# Reading a minibinder interface, mutation by mutation

An arginine sits in the middle of this binding site, just after a phenylalanine and an aspartate, so a binder meets a greasy ring and both kinds of charge in one short stretch. The target is an AbiEii/AbiGii family nucleotidyl transferase toxin from Actinomycetota, and the binder is a 74-residue miniprotein. Nothing here is measured: every structure and effect is a prediction.

Target sequence: MTDFQVEVARLFFGLVESEGFLLAGGAALVAQALTDRPTQHLGFFAGPDSGNVVATRDAFETAAQERGWSVRRVRDGVTFCRLVVSGPDSLVVDLALDTPPSRPPTAGFIGPTFDLEELAGRKTLALFDRAEARDFTDVYALVRRYGKELLLARAAEVDTGFDTAVFAQMLGTLSRFEDSELPVPGDRVSELRSFFASWAVELVDDLAG

Starting binder: MTVREFVERAEAIGDAADEGDPEDLRRLWRELLIAADDVDKEELRRDPSLQPLVDALVEAVEARIDARDPFPDR

Here is the predicted structure of the unmutated complex.
Amino acid sequence: MTDFQVEVARLFFGLVESEGFLLAGGAALVAQALTDRPTQHLGFFAGPDSGNVVATRDAFETAAQERGWSVRRVRDGVTFCRLVVSGPDSLVVDLALDTPPSRPPTAGFIGPTFDLEELAGRKTLALFDRAEARDFTDVYALVRRYGKELLLARAAEVDTGFDTAVFAQMLGTLSRFEDSELPVPGDRVSELRSFFASWAVELVDDLAG
Amino acid sequence: MTVREFVERAEAIGDAADEGDPEDLRRLWRELLIAADDVDKEELRRDPSLQPLVDALVEAVEARIDARDPFPDR
């Protein structure tokens, strides 16, 4: 994480209104040294009964302005907002309400975050749900740390709709990306594609018996 | 699938995004991405005006799904 990202996250978690929010997404992975890809955003996530997006956004805007930063609302809703924070650098900050943590949150370096295995399962669900280029690279890093079986189990714990046959099909959609669209060094793209192709075959074979 | 079929299905998901069940939206988008692996690239090349429309539509639908996703910044 950059120095500005750390400063913004610490400001956020210093707010009383931030109670119930957890650092999430790619920033949480980078903060725990689970991936080395850069993150462009900070994401703060709470369960619907434990956080208040509007109140926390207002407090954060006030605190950021007192630091001499400007804040612009790109999206502004009651369950989700997207802010652009401009200070020494420019940073996208998301506040969201969604599925509560299923495992006890942990204390991260910057502030509270998901249990690391739950975070890994939630990134596996991002691949299952949307299969963006960064989701493949994040799951690839996480699977080397935790193994395939743990990732699949943790995804299923968070979302009862998780289905390994469908997940195998989503792995196949990696073919839609040009090598330059994948956020990994170019000399590592071939190994990443081979890994996911092999995993997809393995999942299909396991389901067929 | 044709570009027209992709656009129609993506628009239907986008039209449902504010009021739809988040789990249904994620399922429908996933199914569309799987089907879109066969999208006719030749059609996009023949009509350059389609690509900016497809890009804008994809961005709009992804933004609505991201608002329902447990990890909006991934």
């Amino acid at each position: 994480m950059t120095d500005f990202q750390v400063e913004v996250a610490r400001l956020f978690f210093g707010l009383v209104e931030s109670e119930g929010f957890l650092l999430a997404g790619g920033a949480a992975l980078v903060a725990q040294a689970l991936t080395d890809r850069p993150t462009q955003h900070l994401g703060f996530f709470a369960g619907p009964d434990s956080g208040n997006v509007v109140a926390t956004r207002d407090a954060f805007e006030t605190a950021a302005q007192e630091r001499g930063w400007s804040v612009r609302r790109v999206r502004d809703g009651v369950t989700f907002c997207r802010l652009v924070v401009s200070g020494p650098d420019s940073l996208v900050v998301d506040l969201a309400l969604d599925t509560p943590p299923s495992r006890p949150p942990t204390a991260g370096f910057i502030g509270p975050t998901f249990d690391l295995e739950e975070l890994a399962g939630r990134k596996t669900l991002a691949l299952f749900d949307r299969a963006e280029a960064r989701d493949f690279t994040d799951v690839y890093a996480l699977v080397r740390r935790y193994g395939k079986e743990l990732l699949l189990a943790r995804a299923a714990e968070v979302d009862t709709g998780f289905d390994t046959a469908v997940f195998a099909q989503m792995l196949g959609t990696l073919s839609r990306f040009e090598d330059s669209e994948l956020p990994v060094p170019g000399d590592r793209v071939s190994e990443l594609r081979s890994f996911f192709a092999s995993w997809a075959v393995e999942l299909v074979d396991d389901l067929a018996g | 699938m044709t570009v027209r079929e992709f656009v129609e299905r993506a628009e239907a998901i986008g039209d449902a995004a504010d009021e739809g069940d988040p789990e249904d939206l994620r399922r429908l988008w996933r199914e569309l991405l799987i089907a879109a692996d066969d999208v006719d690239k030749e059609e996009l090349r023949r009509d350059p005006s389609l690509q900016p429309l497809v890009d804008a539509l994809v961005e709009a639908v992804e933004a609505r799904i991201d608002a329902r996703d447990p990890f909006p910044d991934r």

The binder approaches that arginine, R130, and its surroundings with helix 2, helix 4 and a C-terminal loop. Each variant is built on and compared with the best design so far, called the parent.

## 1. R30D/D69E/P70E

With R30D/D69E/P70E, the modelled complex seems more loosely bound. In the parent, R30 on helix 2 lies against the target's F128, V166 and M170 and forms a salt bridge with its D129. In the binder's loop, D69 sits near that same aspartate, while P70 grazes the target's F45 and D98. The variant has no reliable placement. Reversing the charge at position 30 is a plausible cause, though the mutations can't be separated.

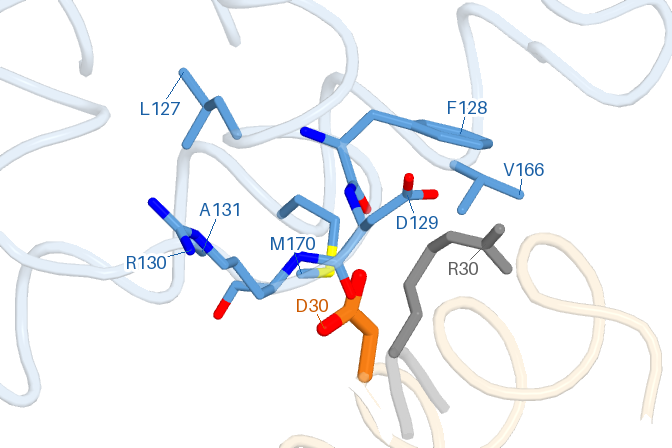
R30D laid onto the parent's pose near F128, D129 and M170, with the old side chain gray, the new one orange and target residues blue. Each close-up shows one of several predicted models, with close polar atoms joined by dashes; some don't hold up in repeat predictions, and the text doesn't count them.

## 2. R30D/I65K/A67K

R30D/I65K/A67K is expected to weaken binding. On the binder's helix 4, I65 has no steady contact, while A67 rests on the target's F80. The variant's position is again uncertain. The shared R30D is a suspect, but a long, charged lysine may also sit poorly beside F80.

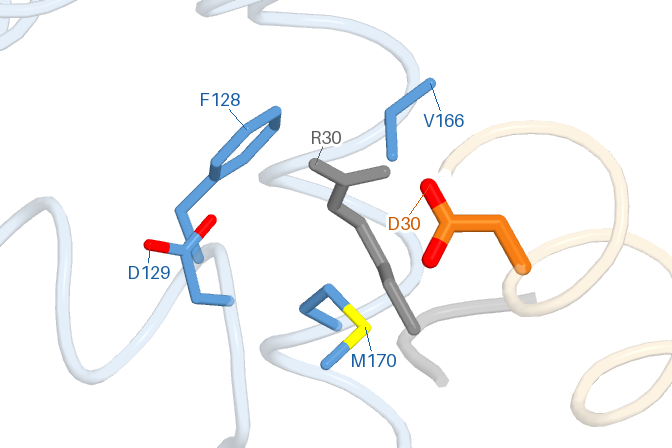
R30D on the parent's pose, with the target's F128, D129, V166 and M170.

## 3. A67N/R68Q/F71V

If A67N/R68Q/F71V were made, binding would probably be greatly improved. On helix 4, position 67 trades the target's F80 for a light touch on R75, and position 68 has no steady partner before or after. In the loop, position 71 brushes the target's R82 and R130 instead of R122 and R130.

These faint contacts explain little, but more happens elsewhere. The binder's W29 gains a hydrogen bond to the target's R130 backbone, D37 settles against the target's T173, and D73 gains a backbone hydrogen bond to the target's D94. The mutations may together let the binder seat better. This variant becomes the parent.

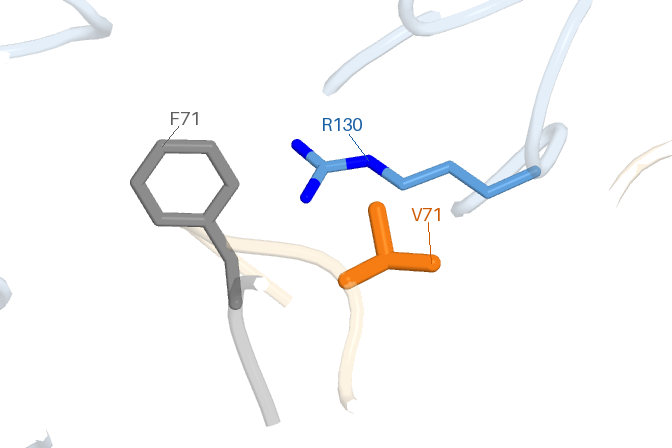
F71V beside the target's R130, with the old binder laid onto the new pose.

## 4. I34V/D66E/D73V

With I34V/D66E/D73V, the modelled complex seems far more loosely bound. The parent's I34, on helix 2, nestles against the target's Q169 and M170, while D66 on helix 4 only skims the target's R75. In the loop, D73 forms salt bridges with the target's R130 and R134. Valine can't supply that charge and also shortens the side chain at 34, and either loss could leave the binder without a clear pose.

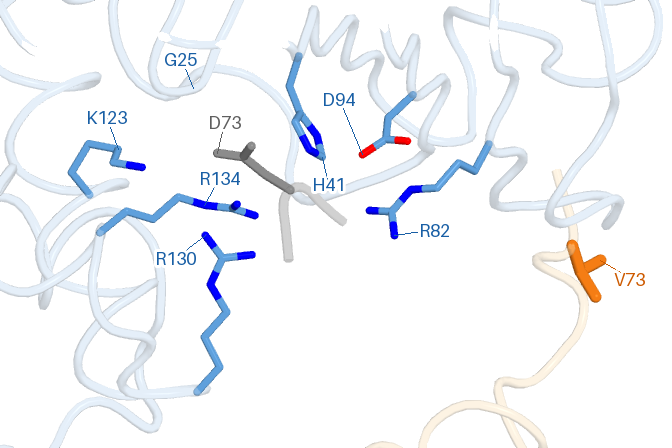
D73V on the parent's pose, near the target's D94, R130 and R134.

## 5. L33E/I34R/D73F

L33E/I34R/D73F is expected to weaken binding sharply. The parent's L33, on helix 2, leans on the target's R176. This variant puts charges at both 33 and 34, where nonpolar side chains met the target, and removes the charge at 73 that paired with arginines. No dependable complex emerges, and any of these changes could be responsible.

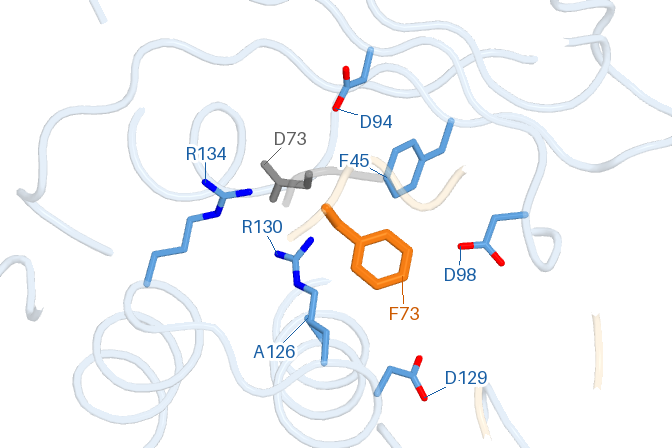
D73F on the parent's pose, near the target's D129, R130 and R134.

## 6. R30H/D37E/D66M

If R30H/D37E/D66M were made, binding would probably be badly compromised. The model can't settle on a placement. Histidine is shorter than the binder's R30 and mostly neutral, making it a poor partner for the target's D129. Further along helix 2, glutamate may overshoot the hydrogen bond D37 makes to the target's S175. D66 has little contact to lose.

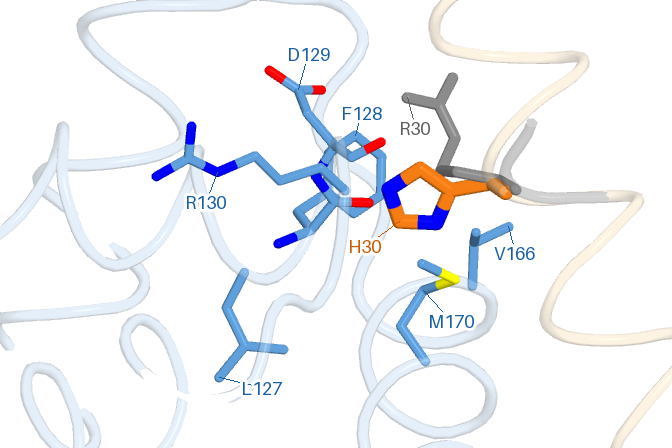
R30H on the parent's pose, facing the target's F128, D129 and M170.

## 7. L33D

With L33D alone, the modelled complex seems much looser and has no trustworthy pose. An aspartate near the target's R176 sounds attractive, but arginine also has a hydrocarbon stem and a flat face for leucine to lie against. The binder likely needs that nonpolar contact more than an opposite charge.

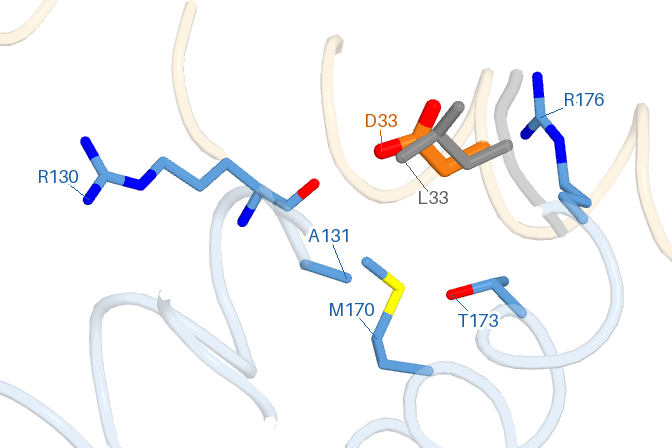
L33D with the target's R176, T173 and M170.

## 8. R26S/D66P/P70T

R26S/D66P/P70T is expected to weaken binding. On helix 2, S26 sits closer against the target's D129 than R26 did, though without the complementary charge. P66 loses the light touch on the target's R75, and proline may distort helix 4. T70 only grazes the target's F80, which P70 rested on. The binder's R74 gains contact with the target's L125, but D73 loses its backbone hydrogen bond to the target's D94.

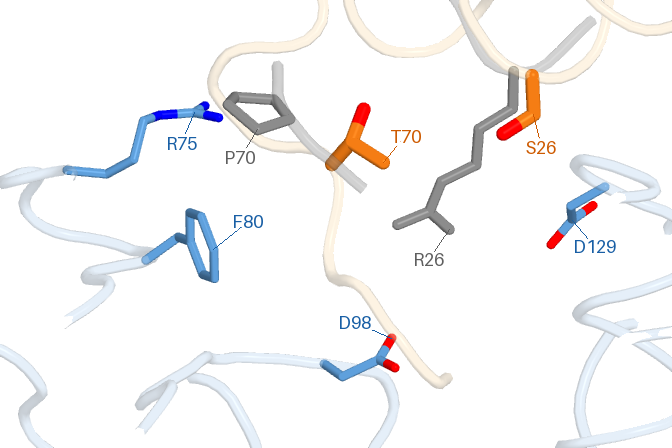
P70T and R26S with the target's R75, F80, D98 and D129.

## 9. I34A

If I34A were made, binding would probably suffer severely. This mutation alone leaves the binder without a convincing placement. Alanine suits a helix but can't fill the space isoleucine occupies against the target's Q169 and M170, suggesting that position 34 needs nonpolar bulk.

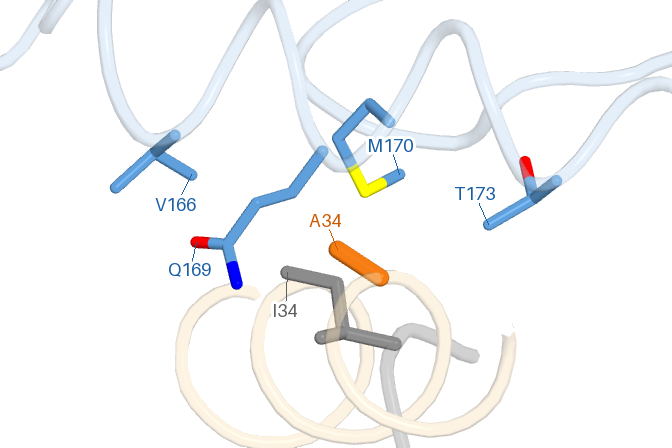
I34A on the parent's pose, by the target's V166, Q169, M170 and T173.

## 10. R26Y/D73K/R74E

With R26Y/D73K/R74E, the modelled complex seems far more loosely bound. The parent's R26 hardly reaches the target's D129, but the loop mutations both reverse paired charges. K73 would face the target's R130 and R134, and E74 would face the target's E132, the salt-bridge partner of R74. Repulsion could explain why no clear pose results.

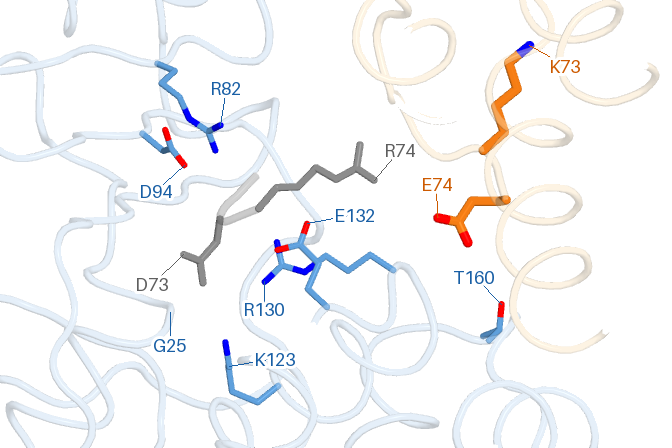
D73K and R74E on the parent's pose, near the target's R82, R130 and E132.

## 11. R30I

R30I is expected to weaken binding greatly. Isoleucine looks like a match for the target's F128 and M170, yet the binder's placement becomes unreliable. Nonpolar character apparently isn't enough without arginine's reach and its salt bridge to the target's D129.

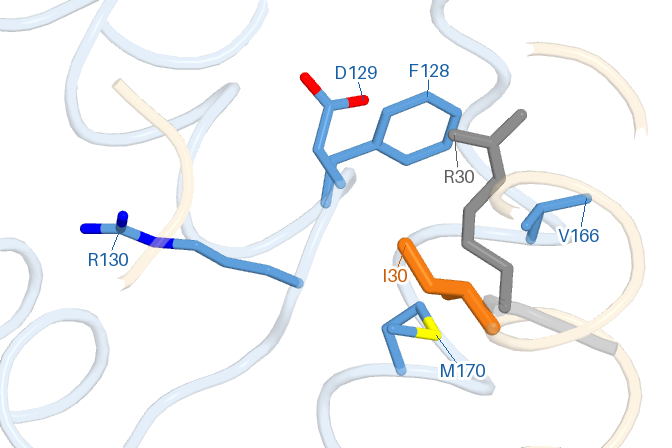
R30I on the parent's pose, beside the target's F128, D129 and M170.

## 12. L33I/P72S/D73N

If L33I/P72S/D73N were made, binding would probably be compromised. I33 keeps the contact with the target's R176, but the binder's loop largely lets go. P72 lay against the target's F45, F80 and A96, with a backbone hydrogen bond to R130, whereas S72 has no steady partner. Neutral N73 loses the salt bridges and just brushes the target's R130. The loop changes are the likelier cause.

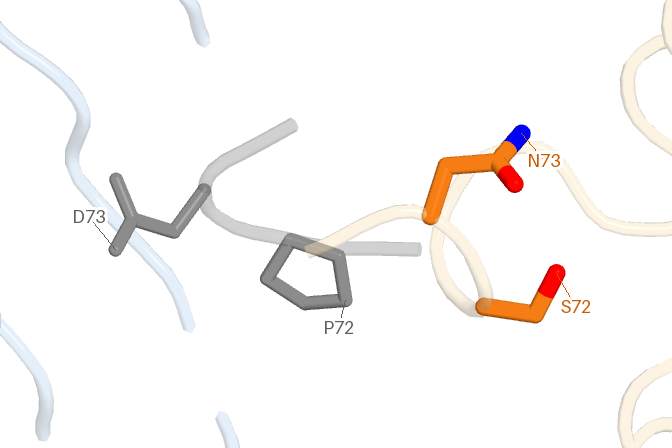
D73N and P72S, with the old binder laid onto the new pose and no target residue close enough to draw.

## 13. R30K

With R30K, the modelled complex seems much more loosely bound, with no well-defined pose. Lysine keeps the positive charge, so charge alone isn't sufficient either. Arginine's longer reach and flat guanidinium group probably let it pair with the target's D129 while lying against F128 and M170.

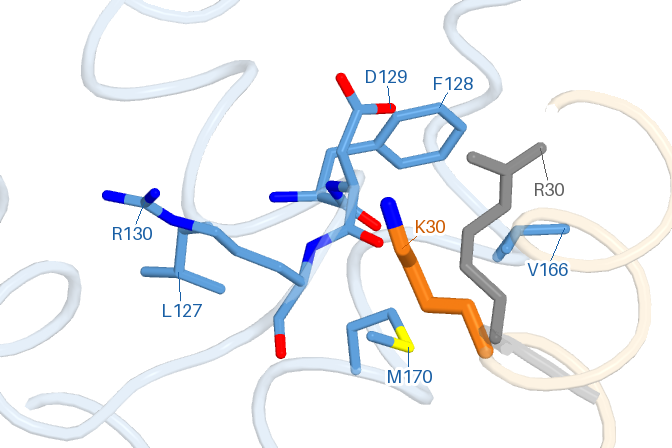
R30K on the parent's pose, among the target's F128, D129, V166 and M170.

## 14. I34N/D37G/P72S

I34N/D37G/P72S is expected to weaken binding severely. Asparagine brings a polar group to the target's M170, glycine has no side chain to offer its T173 and S175, and serine lacks the ring that met its F80. With helix 2 and the loop both altered, the uncertain placement can't be pinned on one mutation.

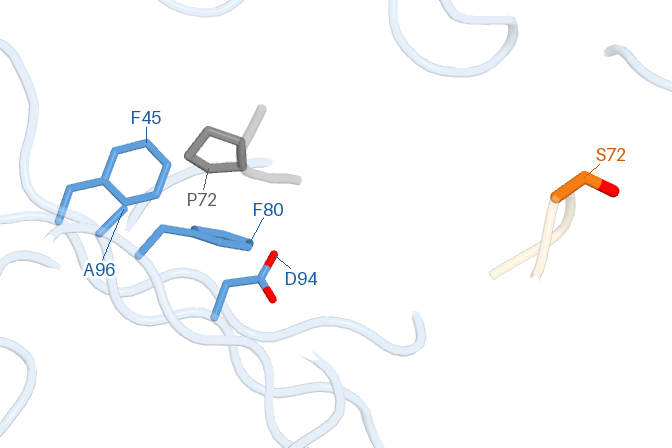
P72S on the parent's pose, near the target's F45, F80, D94 and A96.

## 15. R30D

If R30D were made by itself, binding would probably be badly compromised. No credible pose is found. A short, negative side chain would give up the contact with the target's F128 and M170 and repel its D129. This supports the suspicion raised by variants 1 and 2, although they had a different parent.

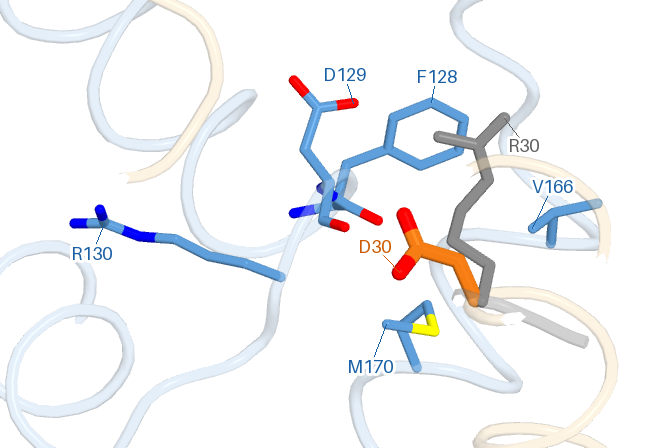
R30D on the parent's pose, with the target's F128, D129, R130 and M170.

## 16. L33E

With L33E, the modelled complex seems far looser, and its arrangement is again in doubt. Glutamate reaches further than aspartate, yet it too fails to replace the binder's leucine against the target's R176. Both results point to a need for nonpolar surface here.

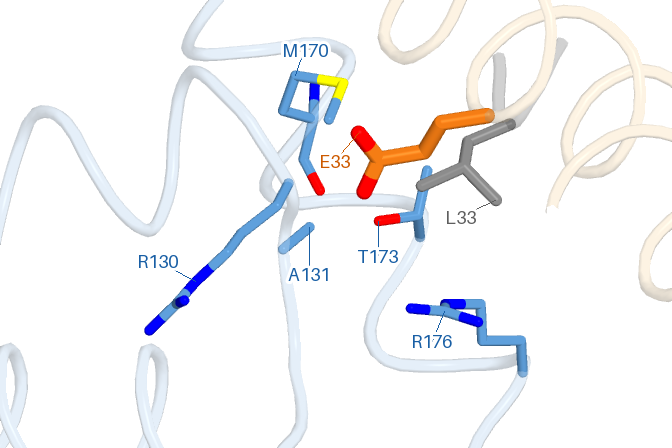
L33E on the parent's pose, near the target's M170, T173 and R176.

## 17. W29R

W29R is expected to improve binding greatly. On helix 2, R29 lies against the target's R130 as tryptophan did, but gives up the hydrogen bond to its backbone. The binder's D73 also loses its backbone hydrogen bond to the target's D94.

Those changes don't explain the gain. The new model does show salt bridges from the binder's E62 to the target's R176, from D73 to the target's R82, R130 and R134, and from R74 to the target's D98 and D129. Replacing the bulky ring may let these charges line up better. This variant is kept.

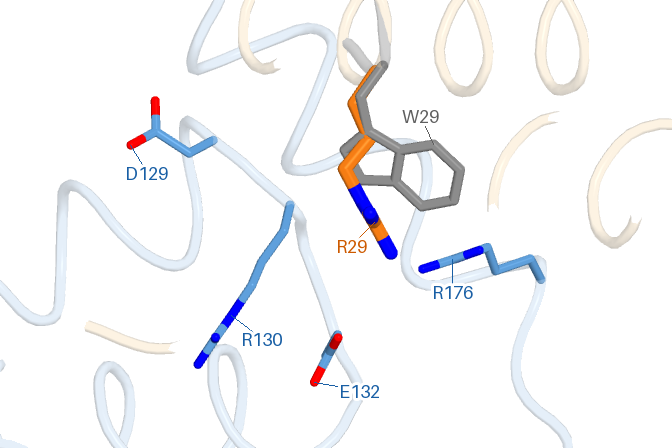
W29R with the target's D129, R130, E132 and R176.

## What the target wants

The best design is variant 17, which carries W29R/A67N/R68Q/F71V. It is predicted to bind far better than the start, with a confidently modelled interface.

Final binder: MTVREFVERAEAIGDAADEGDPEDLRRLRRELLIAADDVDKEELRRDPSLQPLVDALVEAVEARIDNQDPVPDR

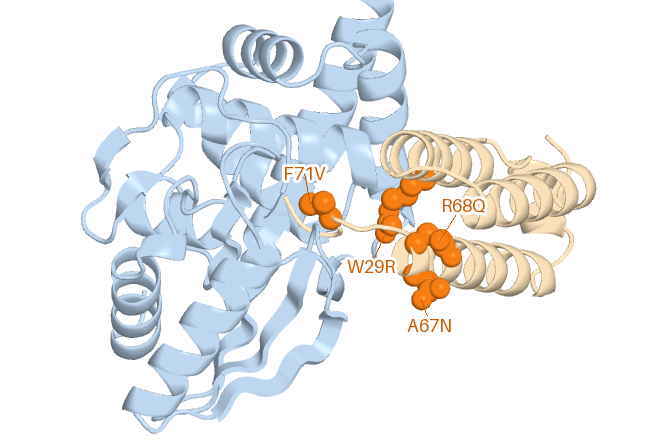
The final complex, with the target pale blue, the binder pale orange and the side chains that differ from the start as orange spheres.

On the binder's helix 2, the predictions favor arginine specifically at 30, facing the target's F128, D129 and M170. They favor a bulky nonpolar residue at 33 against the target's R176, another at 34 against its Q169 and M170, and arginine over tryptophan at 29.

The evidence elsewhere comes from combined mutations. It favors keeping the binder's D37 for the target's S175, P72 against its F80, D73 among its arginines and R74 near its acidic residues, with N67, Q68 and V71 retained as a set.

The predictions argue against replacing the binder's R30, even with lysine, putting an acid at 33, shrinking 34, or stripping the loop of its proline and paired charges.